Side-chain swaps in a minibinder against a Psychromonas repressor protein

The site on this target, a repressor protein from an unclassified Psychromonas, posed a problem of mixed chemistry. Leucines, alanines and a valine lay among serines and acidic glutamates on helices and adjoining loops, so a binder had to cover nonpolar surface without leaving polar groups buried and unpaired. All structures and outcomes described here were computed, and none was checked by experiment.

Target sequence: MLSIQIFEPSMCCSSGICGADIDPLLLAFSADVKWLSTQNITLERFNLAQQALDFAQTSNVSSFLEKHGVEGLPVLLVNTEIVLKGRYPTRQELASWCALTCSSSEVISPVKSSCCGA

Starting 91-residue minibinder: SLPNEAFFREISRSLERPSEREFRRIFRRMIRRMKRELGKGSKRMLRIFRRGSKGTRAMRRELEREMKKGEFSDKELLYLIMFLRMIKRAQ

This is the structural model for those sequences.
Amino acid sequence: MLSIQIFEPSMCCSSGICGADIDPLLLAFSADVKWLSTQNITLERFNLAQQALDFAQTSNVSSFLEKHGVEGLPVLLVNTEIVLKGRYPTRQELASWCALTCSSSEVISPVKSSCCGA
Amino acid sequence: SLPNEAFFREISRSLERPSEREFRRIFRRMIRRMKRELGKGSKRMLRIFRRGSKGTRAMRRELEREMKKGEFSDKELLYLIMFLRMIKRAQ
């Protein structure tokens, strides 16, 4: 069974706190998460400010924080193993971990679970 | 002083089956580091410690309760998480 989880640093919660400094990579990642959902793949997102207990209760993540501090976030886990640290994944990386086919060059492949793009 | 990674690694190594005296020494070391890094921001954490002073189960309960309330900075949350790890290893 595929498990994919990302533990993210404290960011703007709901509207207004983030102000005008929206990170385009974060917007792209949020779109990729929605795209995975259309492929029946749920990427679980844990925000440090709102889900701190989940960080504490996930031993790989709390060990990661011990070694790298919060500055090492985000960290992405596939099947409980850390596969990415310190940045958000591309859509192609997500497709690879989800065993989806993805065309380079932005050609969208409308197969089940396709993760083409960014 | 030591970077966070080296400091926390040393603390974690010291928590492998500590005596009660060793645990108290390690706990105080962690508090001193927190005070240096958070400054006045450590006041909320110290109040949590006072409420949980009866023992490790009470301390765990108070830390978890406060984490659910939110309103912590990332640095404060790092220390909350590390104190919880320390307490769980002592149990």
């Amino acid at each position: 069974m595929l498990s994919i989880q990302i533990f993210e640093p404290s960011m703007c919660c709901s509207s207004g706190i983030c102000g005008a400094d929206i990170d385009p990579l974060l917007l792209a990642f949020s779109a990729d998460v929605k795209w995975l959902s259309t492929q029946n793949i749920t990427l679980e997102r844990f925000n440090l400010a709102q889900q701190a207990l989940d960080f504490a209760q996930t031993s790989n993540v709390s060990s990661f924080l011990e070694k790298h501090g919060v500055e090492g976030l985000p960290v992405l886990l596939v099947n409980t193993e850390i596969v990415l640290k310190g940045r958000y994944p591309t859509r192609q990386e997500l497709a690879s971990w989800c065993a989806l086919t993805c065309s380079s060059s932005e050609v969208i492949s409308p197969v089940k679970s396709s993760c083409c793009g960014a | 002083s030591l970077p966070n990674e080296a400091f926390f690694r040393e603390i974690s190594r010291s928590l492998e089956r500590p005596s009660e005296r060793e645990f108290r020494r390690i706990f105080r070391r962690m508090i001193r580091r927190m005070k240096r890094e958070l400054g006045k921001g450590s006041k909320r954490m110290l109040r949590i410690f006072r409420r949980g002073s009866k023992g490790t189960r009470a301390m765990r309960r108070e830390l978890e309760r406060e984490m659910k309330k939110g309103e912590f900075s990332d640095k404060e949350l790092l220390y909350l998480i590390m104190f919880l790890r320390m307490i769980k290893r002592a149990q």

The starting design engaged the target mainly through its fifth helix. Binder D74 lay at one end of this contact, by the target's S10 loop, L77, L78, I81 and M82 covered the nonpolar middle, and R85 and R89 formed salt bridges with target E66. Each step applied swaps to the running best, initially this design. Swaps always refer to binder residues.

Step 1. With E64L+D74W introduced, predicted affinity for the target fell sharply, and no reliable binding arrangement emerged. Binder E64, in the fourth helix, had rested against target L53, while D74 had hydrogen-bonded to target S10 beside L48 and V70. Tryptophan may have been too bulky there, but the two swaps could not be judged separately. Neither was kept.

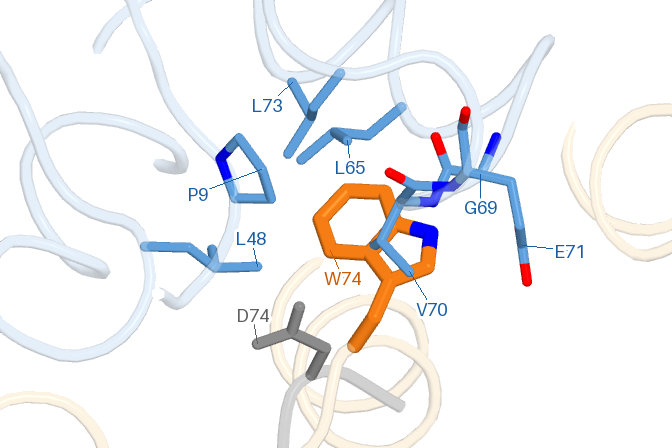
D74W laid onto the earlier pose near target P9, L48 and V70, with the old side chain in gray, the new one in orange and target residues in blue. Each close-up shows one of several predicted models, with close polar atoms joined by dashes; the description keeps to bonds found in a majority of the models.

Step 2. Binding was evaluated for D74T, which neither helped nor hurt appreciably in the prediction. Threonine still touched target V70 but gave up the S10 hydrogen bond and the L48 contact. Binder L77 gained target A52, while binder L78 lost target L65 and G69. This design apparently tolerated a small side chain without the hydrogen bond, but the running best kept D74.

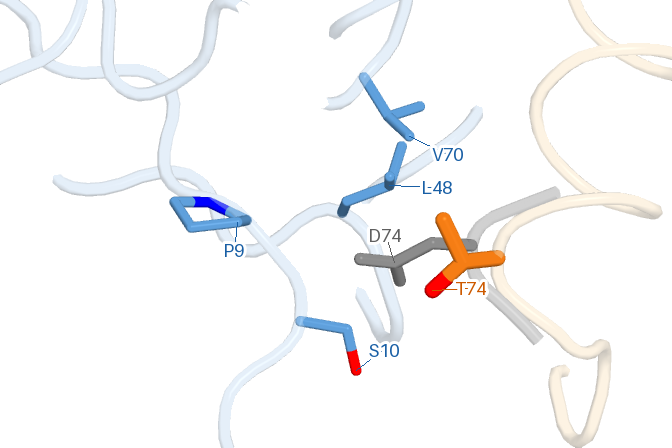
D74T with target P9, S10, L48 and V70.

Step 3. The E5A+I81T+L84N+R85T variant was predicted to bind far less strongly than the running best and could not be placed with confidence. Binder E5, in the first helix, had touched target K67, I81 had covered target A56 and L65, and R85 had bonded to target S62, S63 and E66. L84 had been peripheral. Less nonpolar surface and a shorter reach at position 85 could both have contributed, and the set was discarded.

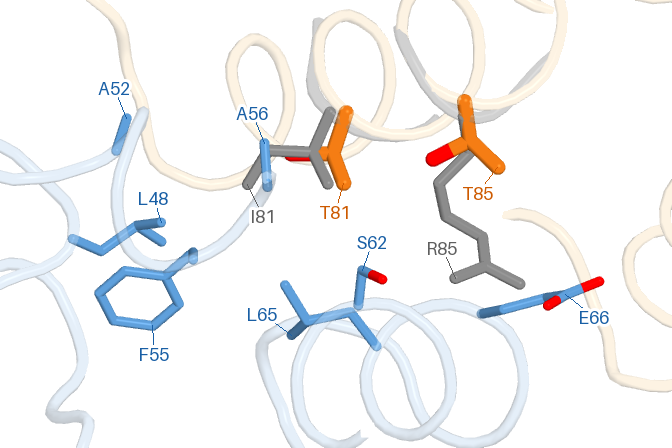
R85T and I81T laid onto the earlier pose near target A56, S62, L65 and E66.

Step 4. When R85Y was engineered into the binder, the target found it a far looser partner in the model, with no dependable arrangement. Tyrosine could not reproduce arginine's salt bridge to target E66 and perhaps missed the hydrogen bonds to S62 and S63. In these surroundings, it seemingly offered nothing to compensate. R85 remained.

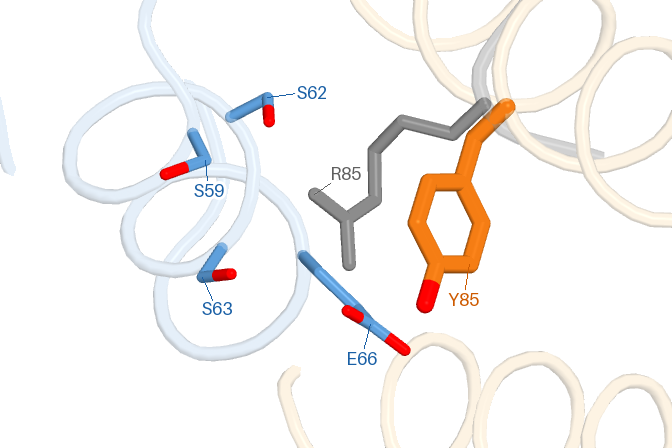
R85Y laid onto the earlier pose near target S59, S62, S63 and E66.

Step 5. Owing to D74F, the modelled complex weakened greatly and its geometry became uncertain. Phenylalanine could not hydrogen-bond to target S10, but threonine had lost that bond harmlessly. The ring's bulk beside target L48 and V70 was therefore the likelier cause, and the swap was dropped.

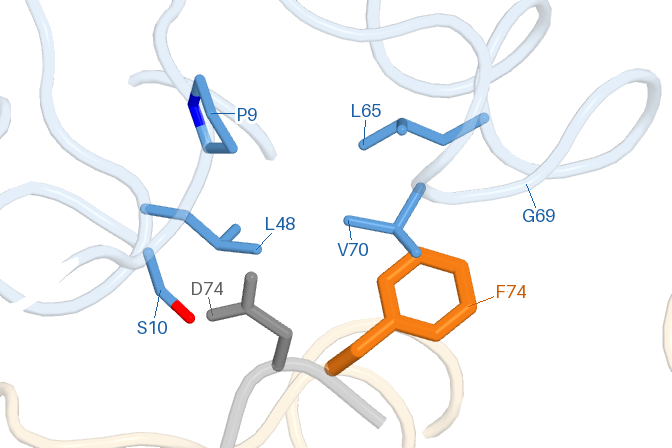
D74F with target P9, S10, L48 and V70.

Step 6. Relative to the running best, L84Q probably bound far worse, as the prediction gave no credible complex. Binder L84 had only grazed target L53 and A56, so its contacts did not explain the loss. Leucine may have supported the binder's own fold or sheltered the edge of the interface. It was retained.

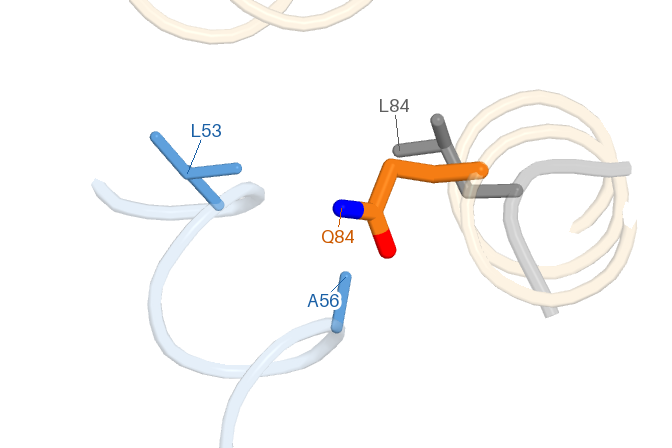
L84Q with target L53 and A56.

Step 7. With K68P+D74S+L84A+R85L introduced, computed affinity dropped steeply, leaving no trustworthy arrangement. Binder K68 had leaned on target L53, and proline risked disrupting the fourth helix. The other swaps shortened residues 74 and 84 and removed the polar groups with which R85 held target S62, S63 and E66. No single cause could be assigned, and none was carried forward.

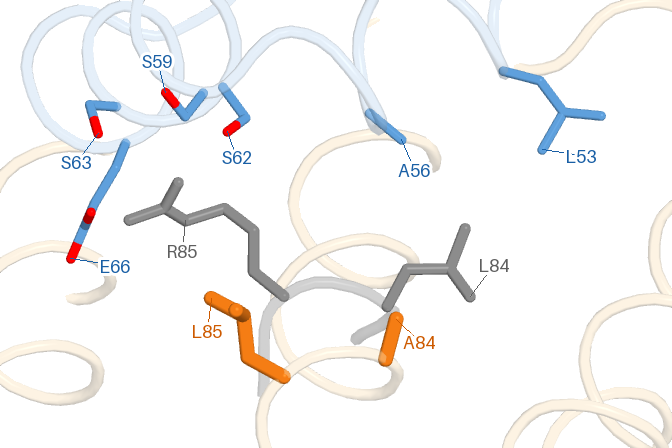
R85L and L84A laid onto the earlier pose near target L53, A56, S62 and E66.

Step 8. Binding was evaluated for I81Y+L84F, which hurt it severely in the model and left the binder's placement unresolved. Binder I81 had sat against target A56 and L65, with L84 at the margin near A56. Two aromatic rings may have crowded this helical face, although neither was tried alone. Both were discarded.

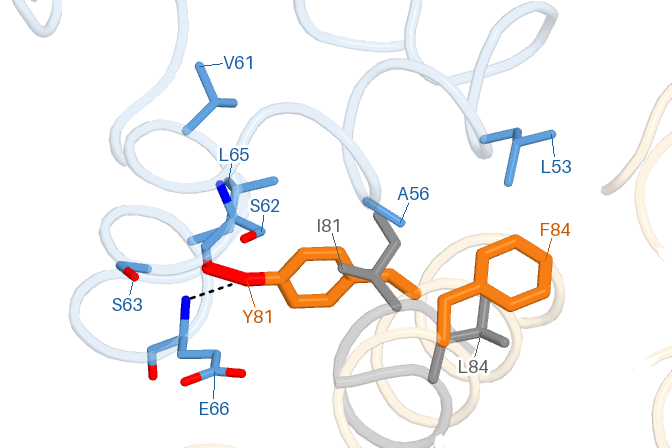
I81Y and L84F with target L53, A56, L65 and E66.

Step 9. The K68R+L78Y variant was predicted to bind far more strongly than the running best. Arginine touched target L53, as lysine had. Tyrosine kept leucine's contacts with target L65 and G69 and extended to V70, while binder I81 gained target F55 and binder L84 settled against target A56. The ring plausibly suited the open surface around a glycine, though its effect was not isolated. The pair became part of the running best.

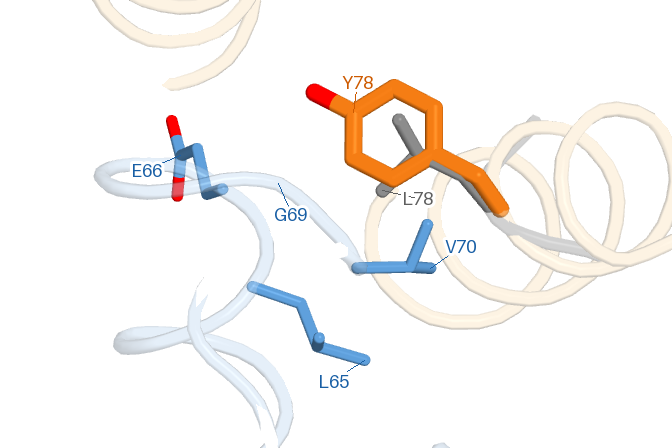
L78Y with target L65, E66, G69 and V70.

Step 10. When I81V was engineered into this binder, the target found it a looser predicted partner. Valine kept target F55, A56 and L65 and added A52, and binder D74, L77 and L84 also gained contacts. However, binder S12 lost its hydrogen bond to target E66, R68 left target L53, and Y78 left target L65. The smaller side chain may have shifted the fit at a net cost in this arrangement, and I81 stayed.

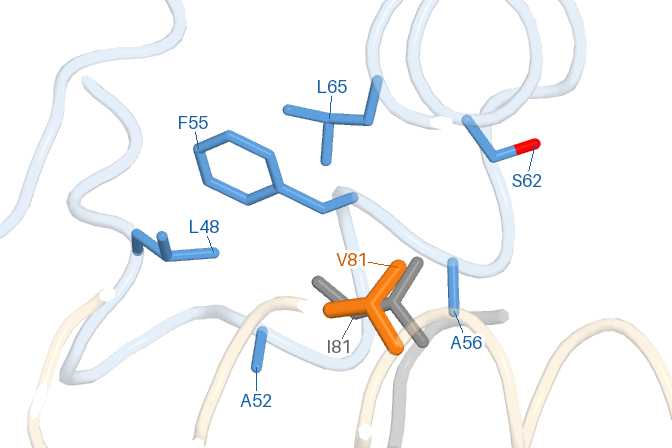
I81V with target A52, F55, A56 and L65.

Step 11. Owing to S12A+R68A+M82Q+R85W, the modelled complex strengthened, and the binder shifted on the target. The alanines gave up the hydrogen bond from binder S12 to target E66 and the contact of R68 with target L53. Glutamine at 82 left target L65, stayed against E66 and hydrogen-bonded to the backbone of S62. Tryptophan at 85 lay across target S59, S62 and S63, with a hydrogen bond to E66 in place of the salt bridge.

Elsewhere, binder E5, F8 and E64 lost their contacts, while binder N4 bonded to the backbone of target L48 and A49 and touched Q50. Given the result for R85Y, the ring's accommodation may have depended on tryptophan's shape, the accompanying swaps or the new position. All four swaps were carried forward, with the credit shared.

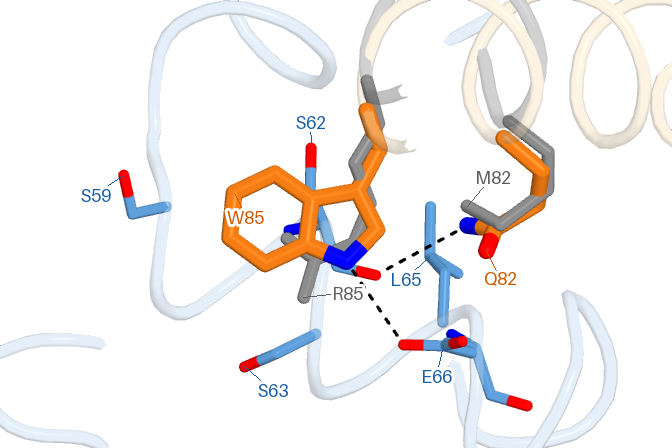
R85W and M82Q with target S59, S62, S63 and E66.

Step 12. Relative to the new running best, I81V probably bound better, according to the prediction. Valine kept target F55 and A56 and exchanged L65 for A52. Binder Y78 gained a hydrogen bond to the backbone of target L65, W85 moved its hydrogen bond from target E66 to S59, and binder R29 formed a salt bridge with E66. The swap that had been costly in step 10 apparently let the shifted binder seat better, and it was kept.

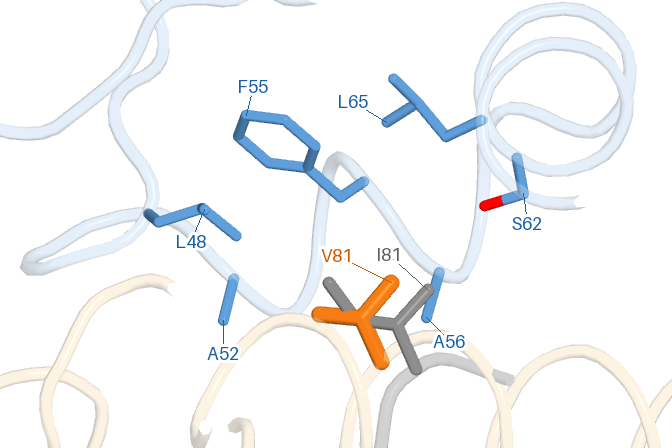
I81V with target A52, F55, A56 and L65.

Step 13. With D74Y+L84Q introduced, predicted affinity fell sharply and no convincing complex formed. Binder D74 had by then been hydrogen-bonding to target S10, including its backbone, beside L48, and L84 had rested on target A56. An aromatic ring at 74 and glutamine at 84 had each been unfavorable earlier, so either could have been responsible. Both were dropped.

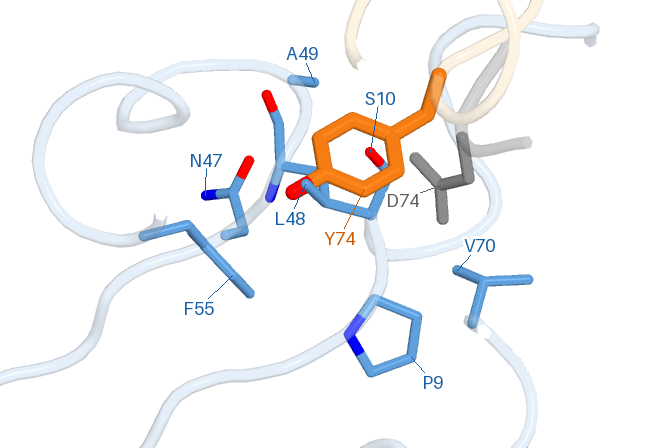
D74Y laid onto the earlier pose near target P9, S10, L48 and V70.

Step 14. Binding was evaluated for D74F in this later design, where the swap badly hurt predicted binding and left the arrangement in doubt. As in step 5, a large ring with no hydrogen-bonding group seemed ill suited to the space by target S10 and L48. D74 remained.

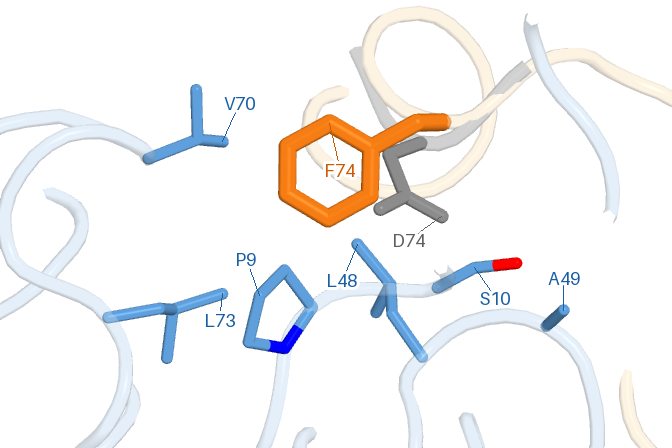
D74F with target P9, S10, L48 and A49.

Step 15. The N4F+F72W+L77V+Y78F variant was predicted to bind far less strongly than the running best, without a settled position. Binder N4 had bonded to the backbone of target L48, A49, Q51 and A52, and Y78 to that of L65. Phenylalanine side chains could form no such bonds. Binder L77 had touched target L48, and F72 lay in a loop with no persistent target contact. Lost polar anchors were a plausible but unisolated cause, and the set was discarded.

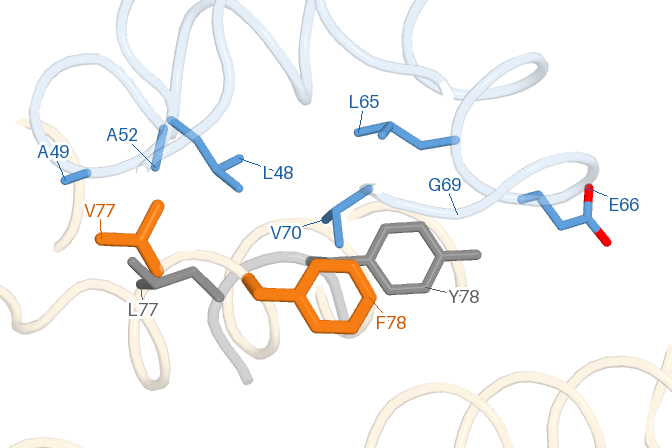
Y78F and L77V with target L48, L65, G69 and V70.

Step 16. When F72L+Q82R was engineered into the binder, the target found it a much looser computed partner, with no reliable arrangement. Binder Q82 had bonded to the backbone of target S62 beside E66. Despite that nearby negative charge, the longer arginine may not have fitted. Alternatively, F72 may have supported the binder's own structure. Neither swap was kept.

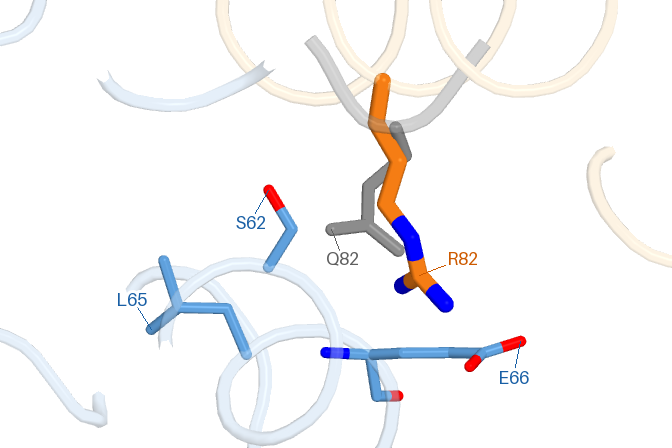
Q82R laid onto the earlier pose near target S62, L65 and E66.

Step 17. Owing to D74S, the modelled complex weakened greatly. Serine only brushed target S10, L48 and V70 and lost aspartate's hydrogen bonds. Binder Y78 and W85 also lost their bonds to target L65 and S59. Unlike the starting design, which had tolerated threonine, this design seemed to rely on aspartate to hold the whole helix in place. D74 was retained.

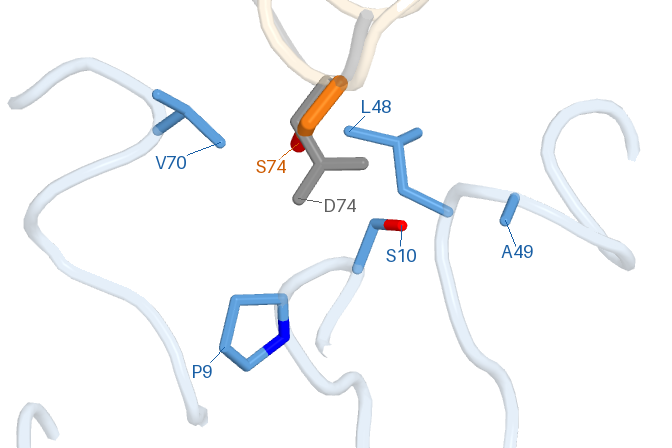
D74S with target P9, S10, L48 and V70.

Step 18. Relative to the running best, N4V+D74Q+Y78E+W85L probably bound far worse, with no clear placement predicted. Together, the swaps altered the binder's hydrogen-bonding partners for the target's L48 to A52 backbone, S10, L65 and S59. They also removed the rings covering target G69, V70, S62 and S63 and put a negative charge near target E66. The effects could not be separated, and the set was dropped.

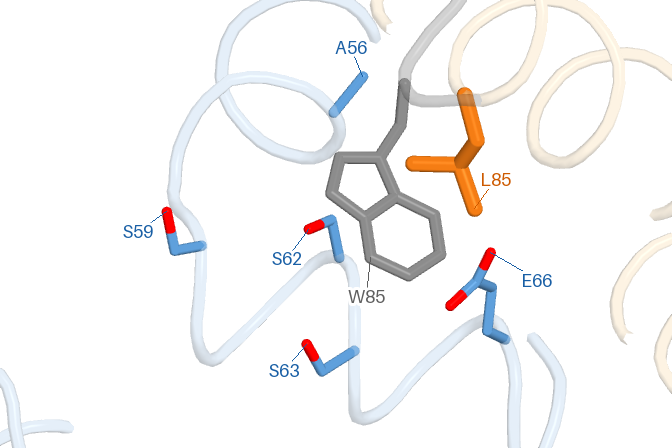
W85L with target S59, S62, S63 and E66.

Step 19. With R29K+R33K introduced, predicted affinity held roughly steady. In the binder's second helix, K29 preserved the salt bridge with target E66, and K33 kept the hydrogen bond to its backbone while losing the packing contact. Either long, positive side chain apparently served, and the running best kept its arginines.

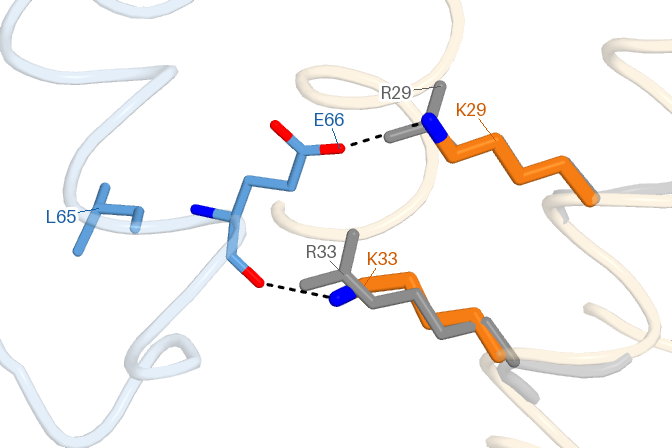
R33K and R29K with target L65 and E66.

The best design overall came from step 12 and carried S12A+K68A+L78Y+I81V+M82Q+R85W. It was predicted to bind far better than the start, with a confidently modelled interface.

Final sequence: SLPNEAFFREIARSLERPSEREFRRIFRRMIRRMKRELGKGSKRMLRIFRRGSKGTRAMRRELEREMAKGEFSDKELYYLVQFLWMIKRAQ

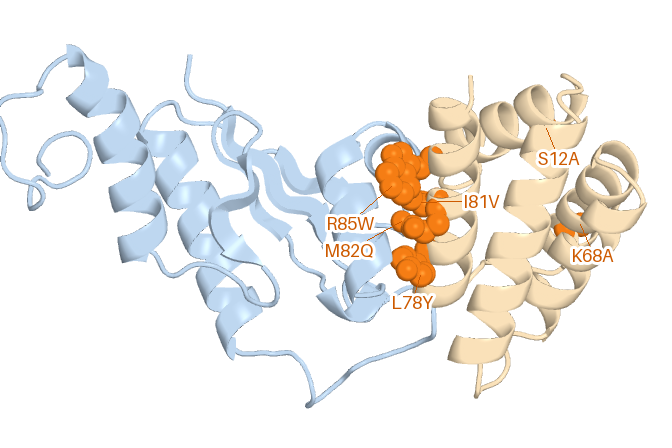
The whole final complex, with the target in pale blue, the binder in pale orange and side chains that differ from the start as orange spheres.

The predictions favored a binder helix with a nonpolar middle and hydrogen bonds on either side. At binder position 74, they favored aspartate against target S10. Compact aliphatic residues at 77, 81 and 84 covered target L48, A52, F55 and A56, with valine preferred at 81 only after the binder had shifted. Tyrosine at 78 spanned target L65, G69 and V70, and glutamine at 82 with tryptophan at 85 met the serine-rich stretch, although these three were adopted only in combinations. Around the helix, the favored design had binder N4 bonding to the target backbone, F7 and E10 against target L53, K75 paired with target E71, and arginines at 29 and 33 by target E66, where lysines served about equally.

The predictions argued against aromatic rings at 74, serine there in the final design, and glutamine at 84 or tyrosine alone at 85 in the starting one. Combinations that crowded positions 81 and 84 or removed several polar anchors also fared poorly. Because the same swap could reverse its predicted effect, each preference was best judged within the design that carried it.